# Minibinder substitutions at the GrdX interface

The target is the GrdX protein from Aerococcaceae.

Target sequence: MEYLIVSNNAFVKAKYQSLQFVEGDFYQVLIVARDRIHRGWRLVSHPLPASIRMMYSPIRSIILAKEPHSSATLLIEQSIDSYLRTMGQRQPDYRNLADYQTIDFELLQACIADLTTNIE

Starting binder: SGPSPAQIATGKKAVVAFLQAWANPGLTVDVDEVIEAIRPFMSDDEIENFREASKVIFSEDEDAEMTENEEKAFFKLIRIMKQ

Here is the predicted structure of the unmutated complex.
């Protein structure tokens, strides 16, 4: 599977080559992912965490797959709107930045391993 | 004495499953099973704080907050995952 990681996590950047690194916060990662979806990529991972508490993390990694005919446009737009509604009056939790980077990296690794199983 | 290699493997797997349910809508996790897997790594007070933190983490209430101790118990999962 041809995938692309959209991420602002330096730990991810250090390990993965198929990456569009984002200089910015969680919100900017969502915006960059949206732009990629409009250019023929689809979501493999959900743009938002299941937990509102996790939206306080400044760190996000999103996995996209090549998709010449765009799909899931509604999901990324709804996710951006939900993020802004939830975090528009709140500050990200930079006190725990390194822990958020570790969590994000480990979850990404697990997801990538699942995607690459039996690709041959 | 500290946790065995088998307890470490079980604890790491449980932490990953918990975090995956946290990160991905549509996945679920049995919090009681997670608690039993991480029990060798935490005091009884930390386990109770983690149980309460998990209720906040999976709550749909945007105003739900963790106490300081609940937050500490939650981030202690990182140490288990790094074993």
């Amino acid at each position: 599977m041809e995938y692309l990681i959209v991420s602002n996590n330096a730990f991810v950047k250090a390990k993965y080559q198929s990456l569009q690194f984002v200089e910015g916060d969680f919100y900017q990662v969502l915006i960059v992912a949206r732009d990629r979806i409009h250019r023929g990529w689809r979501l493999v991972s959900h743009p938002l965490p299941a937990s509102i508490r996790m939206m306080y993390s400044p760190i996000r990694s999103i996995i996209l797959a090549k998709e010449p005919h765009s799909s899931a446009t509604l999901l990324i737009e709804q996710s951006i709107d939900s993020y802004l509604r939830t975090m528009g009056q709140r500050q990200p939790d930079y006190r725990n930045l390194a822990d958020y980077q570790t969590i994000d990296f480990e979850l990404l690794q697990a997801c990538i391993a699942d995607l690459t199983t039996n690709i041959e | 004495s500290g946790p065995s290699p088998a307890q470490i493997a079980t604890g790491k797997k449980a932490v990953v499953a918990f975090l995956q349910a946290w990160a991905n809508p549509g996945l679920t996790v049995d919090v009681d099973e997670v608690i039993e897997a991480i029990r060798p790594f935490m005091s009884d007070d930390e386990i109770e704080n983690f149980r309460e933190a998990s209720k906040v983490i999976f709550s749909e209430d945007e105003d739900a907050e963790m106490t300081e101790n609940e937050e500490k118990a939650f981030f202690k999962l990182i140490r288990i995952m790094k074993q």

All structures and binding changes here are computational predictions, not measurements.

## Helices 1 and 3

The first candidate has glutamate in place of the binder's Gln20, which only grazes target Leu107 and Ala110. Does it hold the target more tightly? Seemingly not; its predicted grip stays similar. Glutamate grazes the same residues, so the added charge probably has little to act on. The starting design remains the current lead.

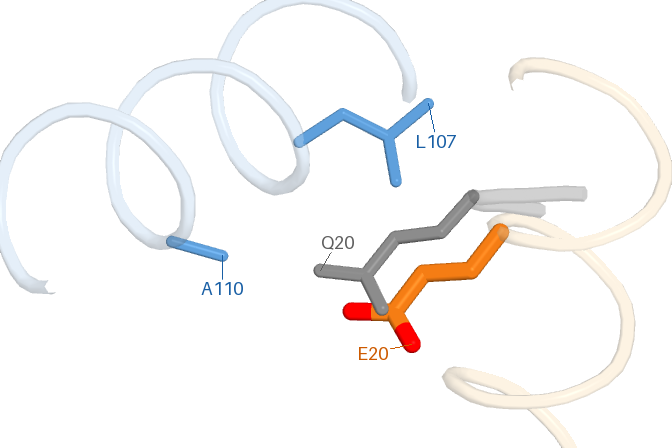
Glutamate (orange) in place of Gln20 (gray), with target Leu107 and Ala110 (blue). Here and below, any dashes link polar atoms that lie close in one sampled model; the text follows the consensus of the predictions, so the two can differ.

Binder Ile57, in helix 3, hydrogen-bonds through its backbone to target Ser51. Is valine in its place an upgrade or a downgrade? Neither; the prediction is a sideways move. The bond survives, as expected of a backbone contact. Elsewhere, binder Lys82 gains a salt bridge to target Glu106, while binder Met66 leaves target Arg53.

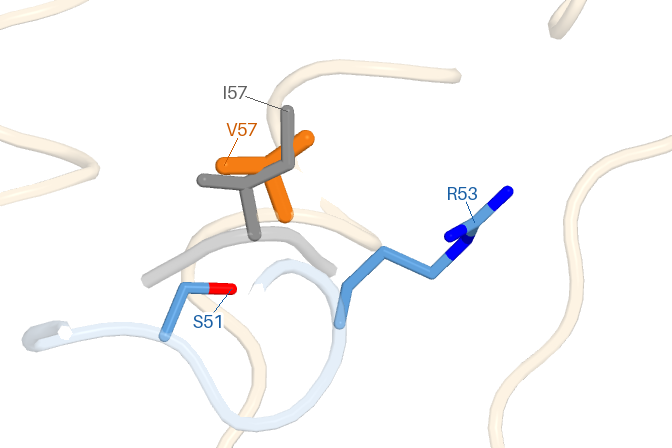
Valine in place of Ile57, with target Ser51 and Arg53.

Binder Ala23 lightly brushes target Leu48, Pro49, Ala50 and Leu107. With arginine in its place, would you expect a stronger or weaker binder? Neither; predicted binding is comparable. Arginine forms a salt bridge with target Asp104, hydrogen-bonds to the Ser61 backbone and rests on Leu107. Repulsion from nearby target Arg60 may offset these gains, and binder Trp22 stops packing against target Ser51.

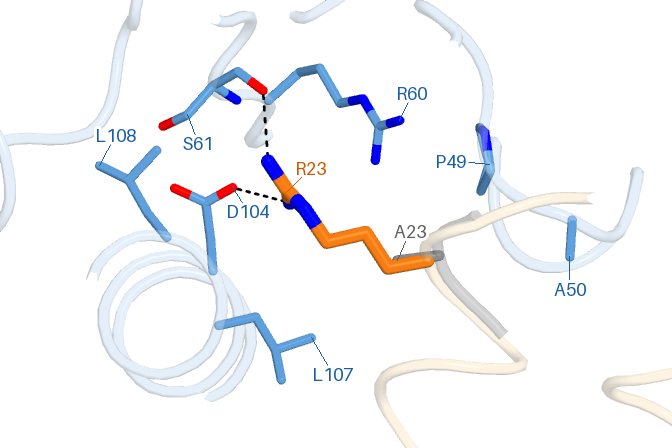
Arginine in place of Ala23, with target residues including Arg60, Ser61, Asp104 and Leu107.

## Helix 4 and the surrounding binding face

Binder Glu71 forms salt bridges with target Arg53 and Arg95, close to the like-charged Asp93. How does isoleucine in its place alter the interaction? The modelled interaction is diminished. Isoleucine only skims target Asn96, and although binder Val56 now meets target Arg53, that apparently cannot replace the lost charge pairing.

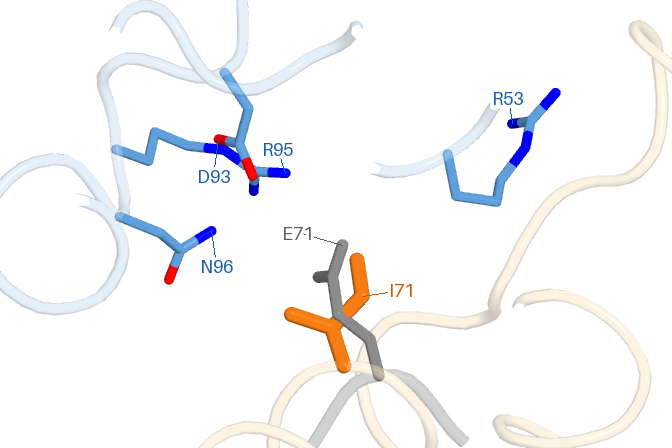
Isoleucine in place of Glu71, with target Arg53, Asp93, Arg95 and Asn96.

The next candidate has isoleucine in place of Leu19, which lies against target Ile103 and Leu107, and tyrosine in place of Ile78, which sits on target Asp99, Thr102 and Ile103. Does it hold on more tightly? Seemingly not; its predicted grip loosens greatly, and no reliable bound arrangement emerges. Tyrosine may be too bulky for this site, but neither substitution is tested alone.

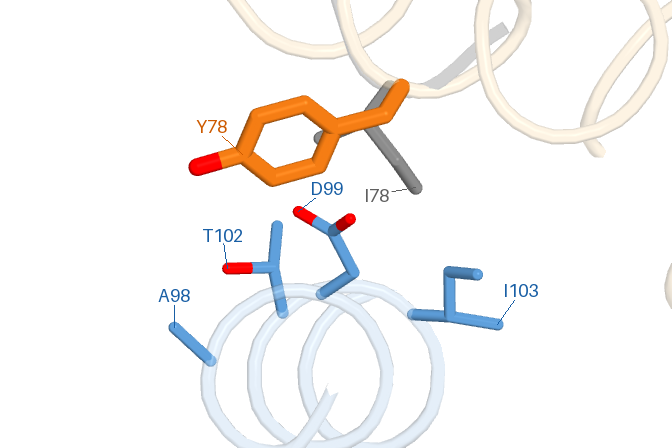
Tyrosine in place of Ile78, with target Ala98, Asp99, Thr102 and Ile103.

Now take arginine in place of Ile57, the backbone partner of target Ser51, with leucine in place of Phe75, whose ring nestles among target Asn96, Asp99, Tyr100 and Ile103. Upgrade or downgrade? A large predicted downgrade, with the binder's placement left uncertain. Leucine may fill the ring's space poorly, or arginine may be repelled by target Arg53; the two effects cannot be separated.

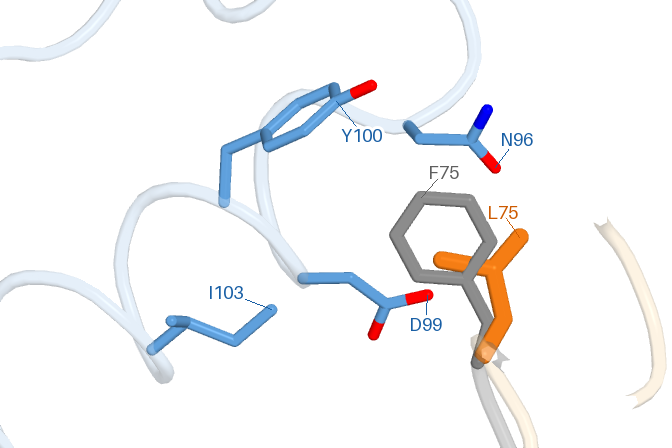
Leucine in place of Phe75, overlaid on the earlier design's pose, with target Asn96, Asp99, Tyr100 and Ile103.

Another candidate puts tyrosine in place of Leu19, beside target Ile103 and Leu107, and phenylalanine in place of Glu71, the partner of target Arg53 and Arg95. Would you call it stronger or weaker? Weaker than the current lead, by prediction. Tyrosine keeps leucine's contacts, whereas phenylalanine merely brushes target Asp93 and Tyr100. The missing salt bridges are a plausible cause, though tyrosine may contribute.

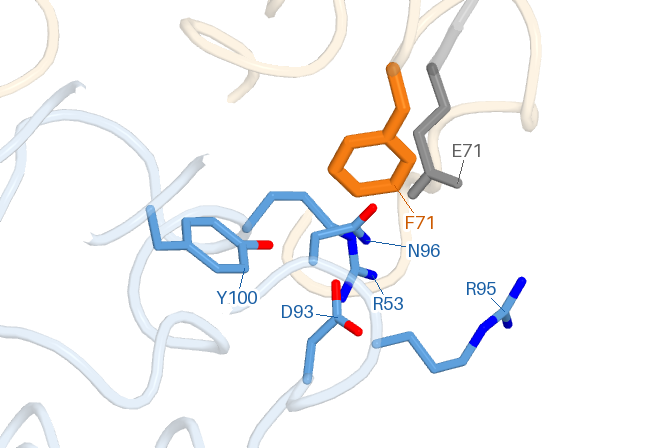
Phenylalanine in place of Glu71, with target Arg53, Asp93, Arg95, Asn96 and Tyr100.

Binder Ala23 has only glancing contact with target Leu48 to Ala50 and Leu107, while binder Glu62 leans on target Ile52 from a loop. How do leucine in place of Ala23 and serine in place of Glu62 alter the interaction? The computed interaction is diminished. Leucine settles against target Pro49, Met54 and Leu107, but serine scarcely reaches Ile52. The loop's loss may outweigh the added packing, although neither change is isolated.

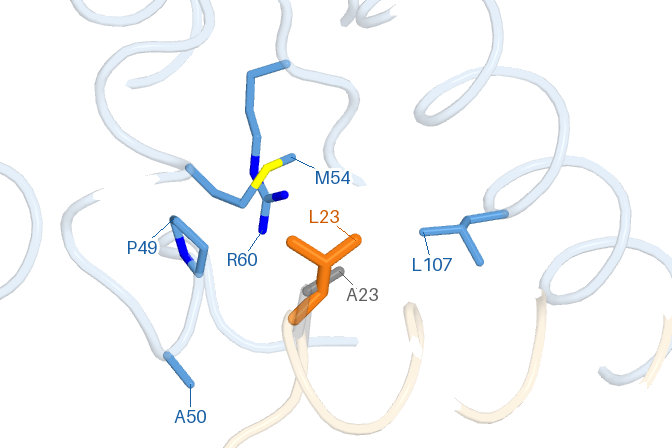
Leucine in place of Ala23, with target Pro49, Ala50, Met54, Arg60 and Leu107.

Consider threonine in place of Ile57, whose backbone bonds to target Ser51, together with glutamine in place of Glu71, which bridges target Arg53 and Arg95. Is the hold tighter? Seemingly not; the predicted grip loosens. The pose is too uncertain to read contacts from. Glutamine has glutamate's shape without its charge, which fits a need for an acid here, but threonine could share the blame.

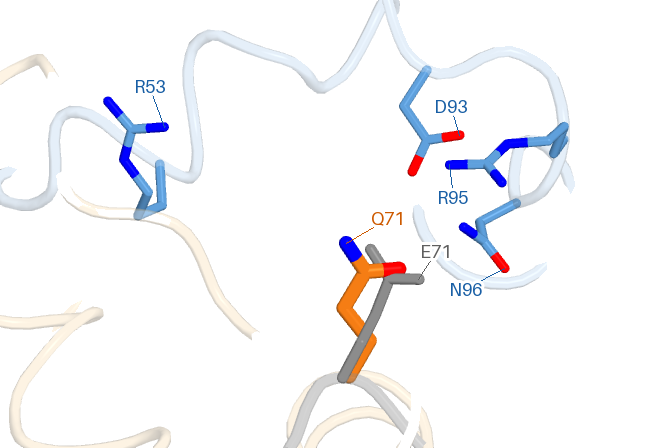
Glutamine in place of Glu71, with target Arg53, Asp93, Arg95 and Asn96.

Is methionine in place of Ala23, which just reaches target Leu48 to Ala50 and Leu107, an upgrade or a downgrade? Neither; it is modelled as a sideways move. Methionine lies along target Pro49 and Arg60, and binder Phe74 meets target Met54. However, binder Trp22 loses a hydrogen bond to target Ser51, and binder Met66 leaves target Arg53, so gains and losses may cancel.

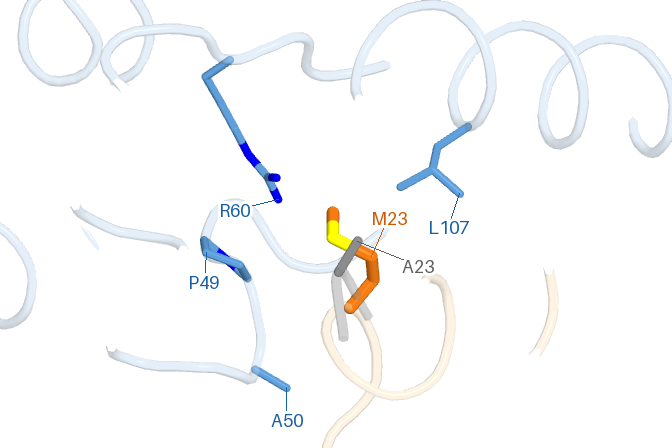
Methionine in place of Ala23, with target Pro49, Ala50, Arg60 and Leu107.

Binder Ile78 fits against target Asp99, Thr102 and Ile103. Would tryptophan in its place make a stronger or weaker binder? Much weaker, the prediction says, and it yields no dependable pose. The large, rigid ring probably cannot fit where the binder and target helices meet.

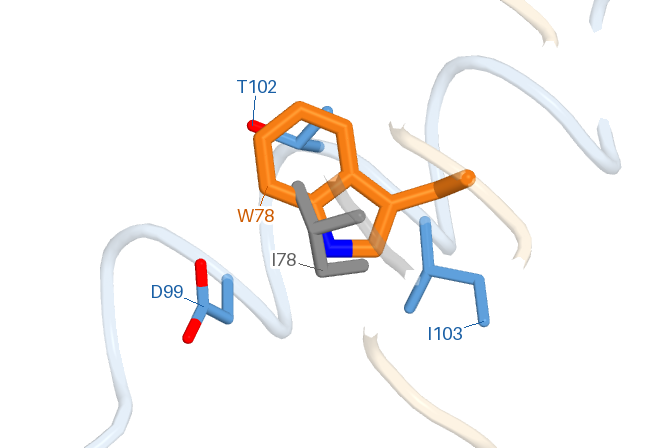
Tryptophan in place of Ile78, with target Asp99, Thr102 and Ile103.

This candidate combines leucine in place of Phe75, which contacts target Asn96, Asp99, Tyr100 and Ile103, with tyrosine in place of Lys82, which rests on target Thr102. How does the interaction change? It is predicted to diminish sharply, and the binder cannot be placed with confidence. Both candidates carrying Leu75 fare very poorly, suggesting that the ring matters, though each includes a second substitution.

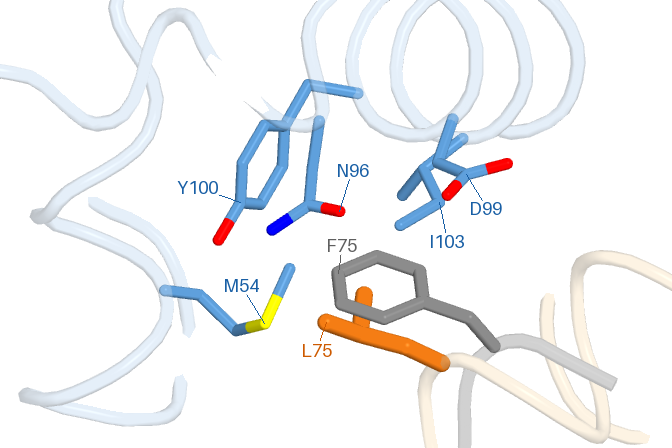
Leucine in place of Phe75, with target Met54, Asn96, Asp99, Tyr100 and Ile103.

With valine in place of Ile78, which presses on target Asp99, Thr102 and Ile103, does the binder hold more tightly? Seemingly yes; predicted binding improves. Valine keeps those neighbours, and binder Ile57 now packs against target Arg53. Given the poor results with large rings here, a smaller side chain may let the binder seat more comfortably. This candidate becomes the current lead.

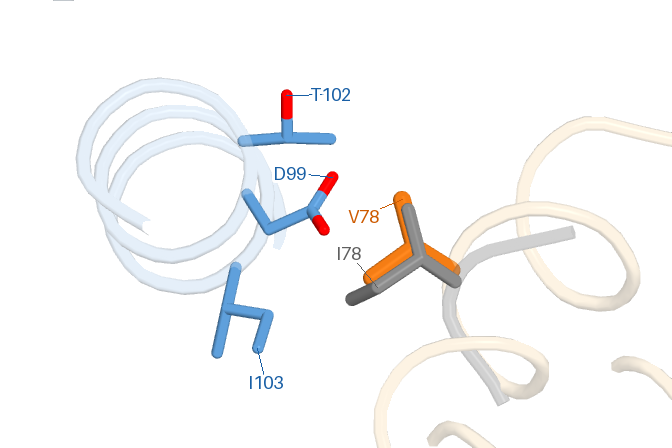
Valine in place of Ile78, with target Asp99, Thr102 and Ile103.

## Helix 1 at the target's Ala50–Ser51 loop

In the current lead, Trp22 makes backbone-to-backbone hydrogen bonds with target Ala50 and Ser51, bonds additionally to Ser51, and packs against Ser51, Met54 and Ile103. Is alanine in its place an upgrade or a downgrade? A large predicted upgrade.

Only the backbone bonds remain at this position, but binder Val56 now meets target Arg53, and binder Ile57 and Phe74 close on target Met54. Tryptophan, for all its contacts, may have been propping the surfaces apart. Ala22 joins Val78 in the current lead.

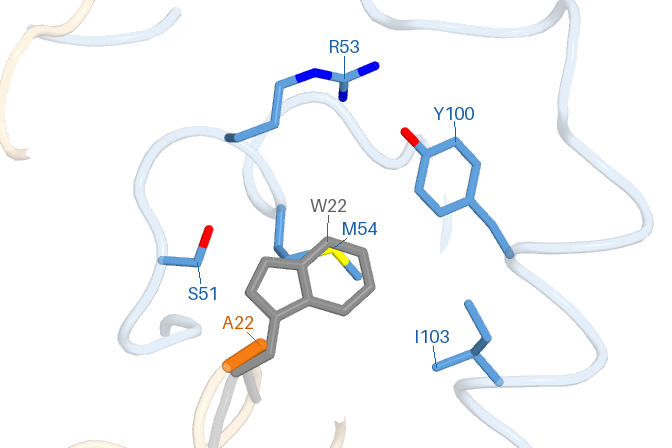
Alanine in place of Trp22, with target Ser51, Arg53, Met54, Tyr100 and Ile103.

## Along the target helix from Asp99 to Ala110

Next come leucine in place of Val16, which grazes target Leu107, and alanine in place of Leu77, which has no consistent target contact. Stronger or weaker? Stronger, as computed, and the current lead takes both substitutions.

Leucine reaches target Ala110, while Ala77 still lacks a steady partner. Binder Ala23 gains a backbone bond with target Ala50 and packing on Leu107, and binder Glu62 gains a backbone bond to target Arg90. Binder Pro25, Phe75 and Val78 lose their packing on target Pro49, Ile103 and Asp99, respectively. Leucine's longer reach may help, but neither substitution can be credited alone.

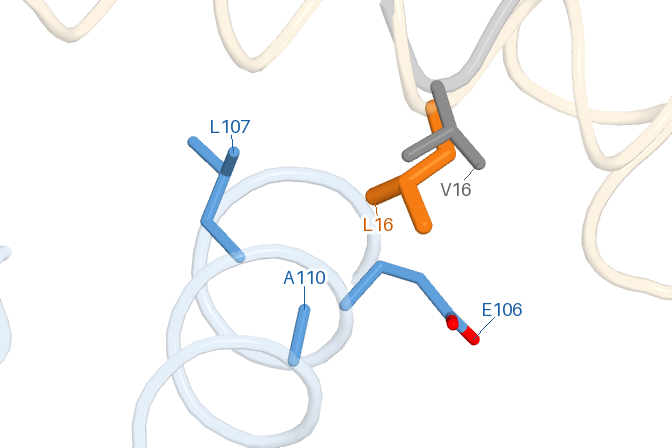
Leucine in place of Val16, with target Glu106, Leu107 and Ala110.

Binder Phe75 now rests on target Asn96, Asp99 and Tyr100. How does proline in its place alter the interaction? The predicted interaction is greatly diminished, with no trustworthy pose. Proline removes the ring and lacks the backbone hydrogen that helices rely on, so it probably disrupts both the packing and helix 4. Phe75 stays.

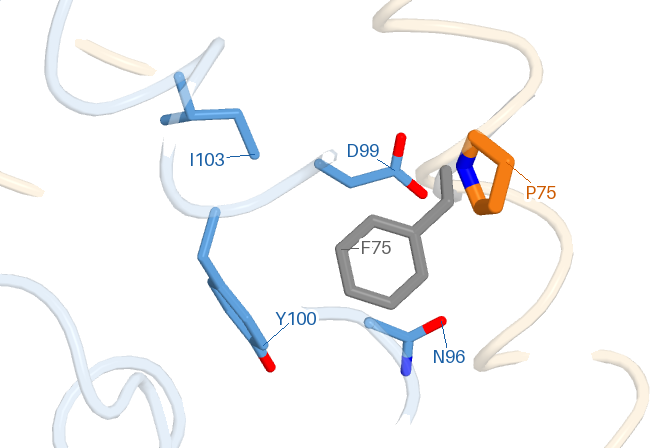
Proline in place of Phe75, with target Asn96, Asp99, Tyr100 and Ile103.

Does leucine in place of Met81, which lies against target Glu106, tighten the hold? Seemingly not; the modelled grip stays similar. Leucine keeps that contact, suggesting that either nonpolar side chain serves. Binder Leu16 shifts from target Ala110 to Glu106, and binder Val78 loses its packing on target Thr102. The current lead is unchanged.

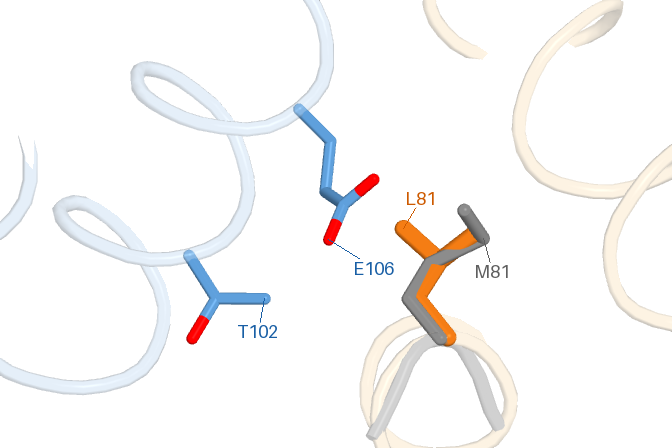
Leucine in place of Met81, with target Thr102 and Glu106.

## The whole interface

The best design carries leucine in place of Val16, alanine in place of both Trp22 and Leu77, and valine in place of Ile78. It is predicted to bind far better than the start, with a confidently modelled interface.

Its sequence: SGPSPAQIATGKKAVLAFLQAAANPGLTVDVDEVIEAIRPFMSDDEIENFREASKVIFSEDEDAEMTENEEKAFFKAVRIMKQ

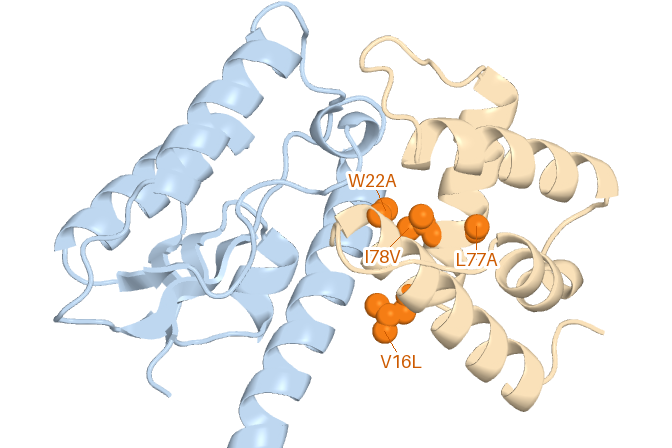
The final complex, with the target pale blue, the binder pale orange and side chains that differ from the start as orange spheres.

Against GrdX, the predictions favor close fit over bulk. Alanine at binder position 22 preserves the backbone bonds to target Ala50 and Ser51, and appears to let binder Val56, Ile57 and Phe74 gather around target Arg53 and Met54. Binder leucines 16 and 19 cover the target's nonpolar Ile103, Leu107 and Ala110.

On binder helix 4, the predictions favor glutamate at 71 for target Arg53 and Arg95, phenylalanine at 75 against target Tyr100, and a compact valine at 78 against target Thr102 and Ile103. The single substitutions tried at binder positions 20, 23, 57 and 81 make little predicted difference. The changes to avoid are removing the charge at 71, replacing the ring at 75, particularly with proline, and placing large aromatic side chains at 22 or 78.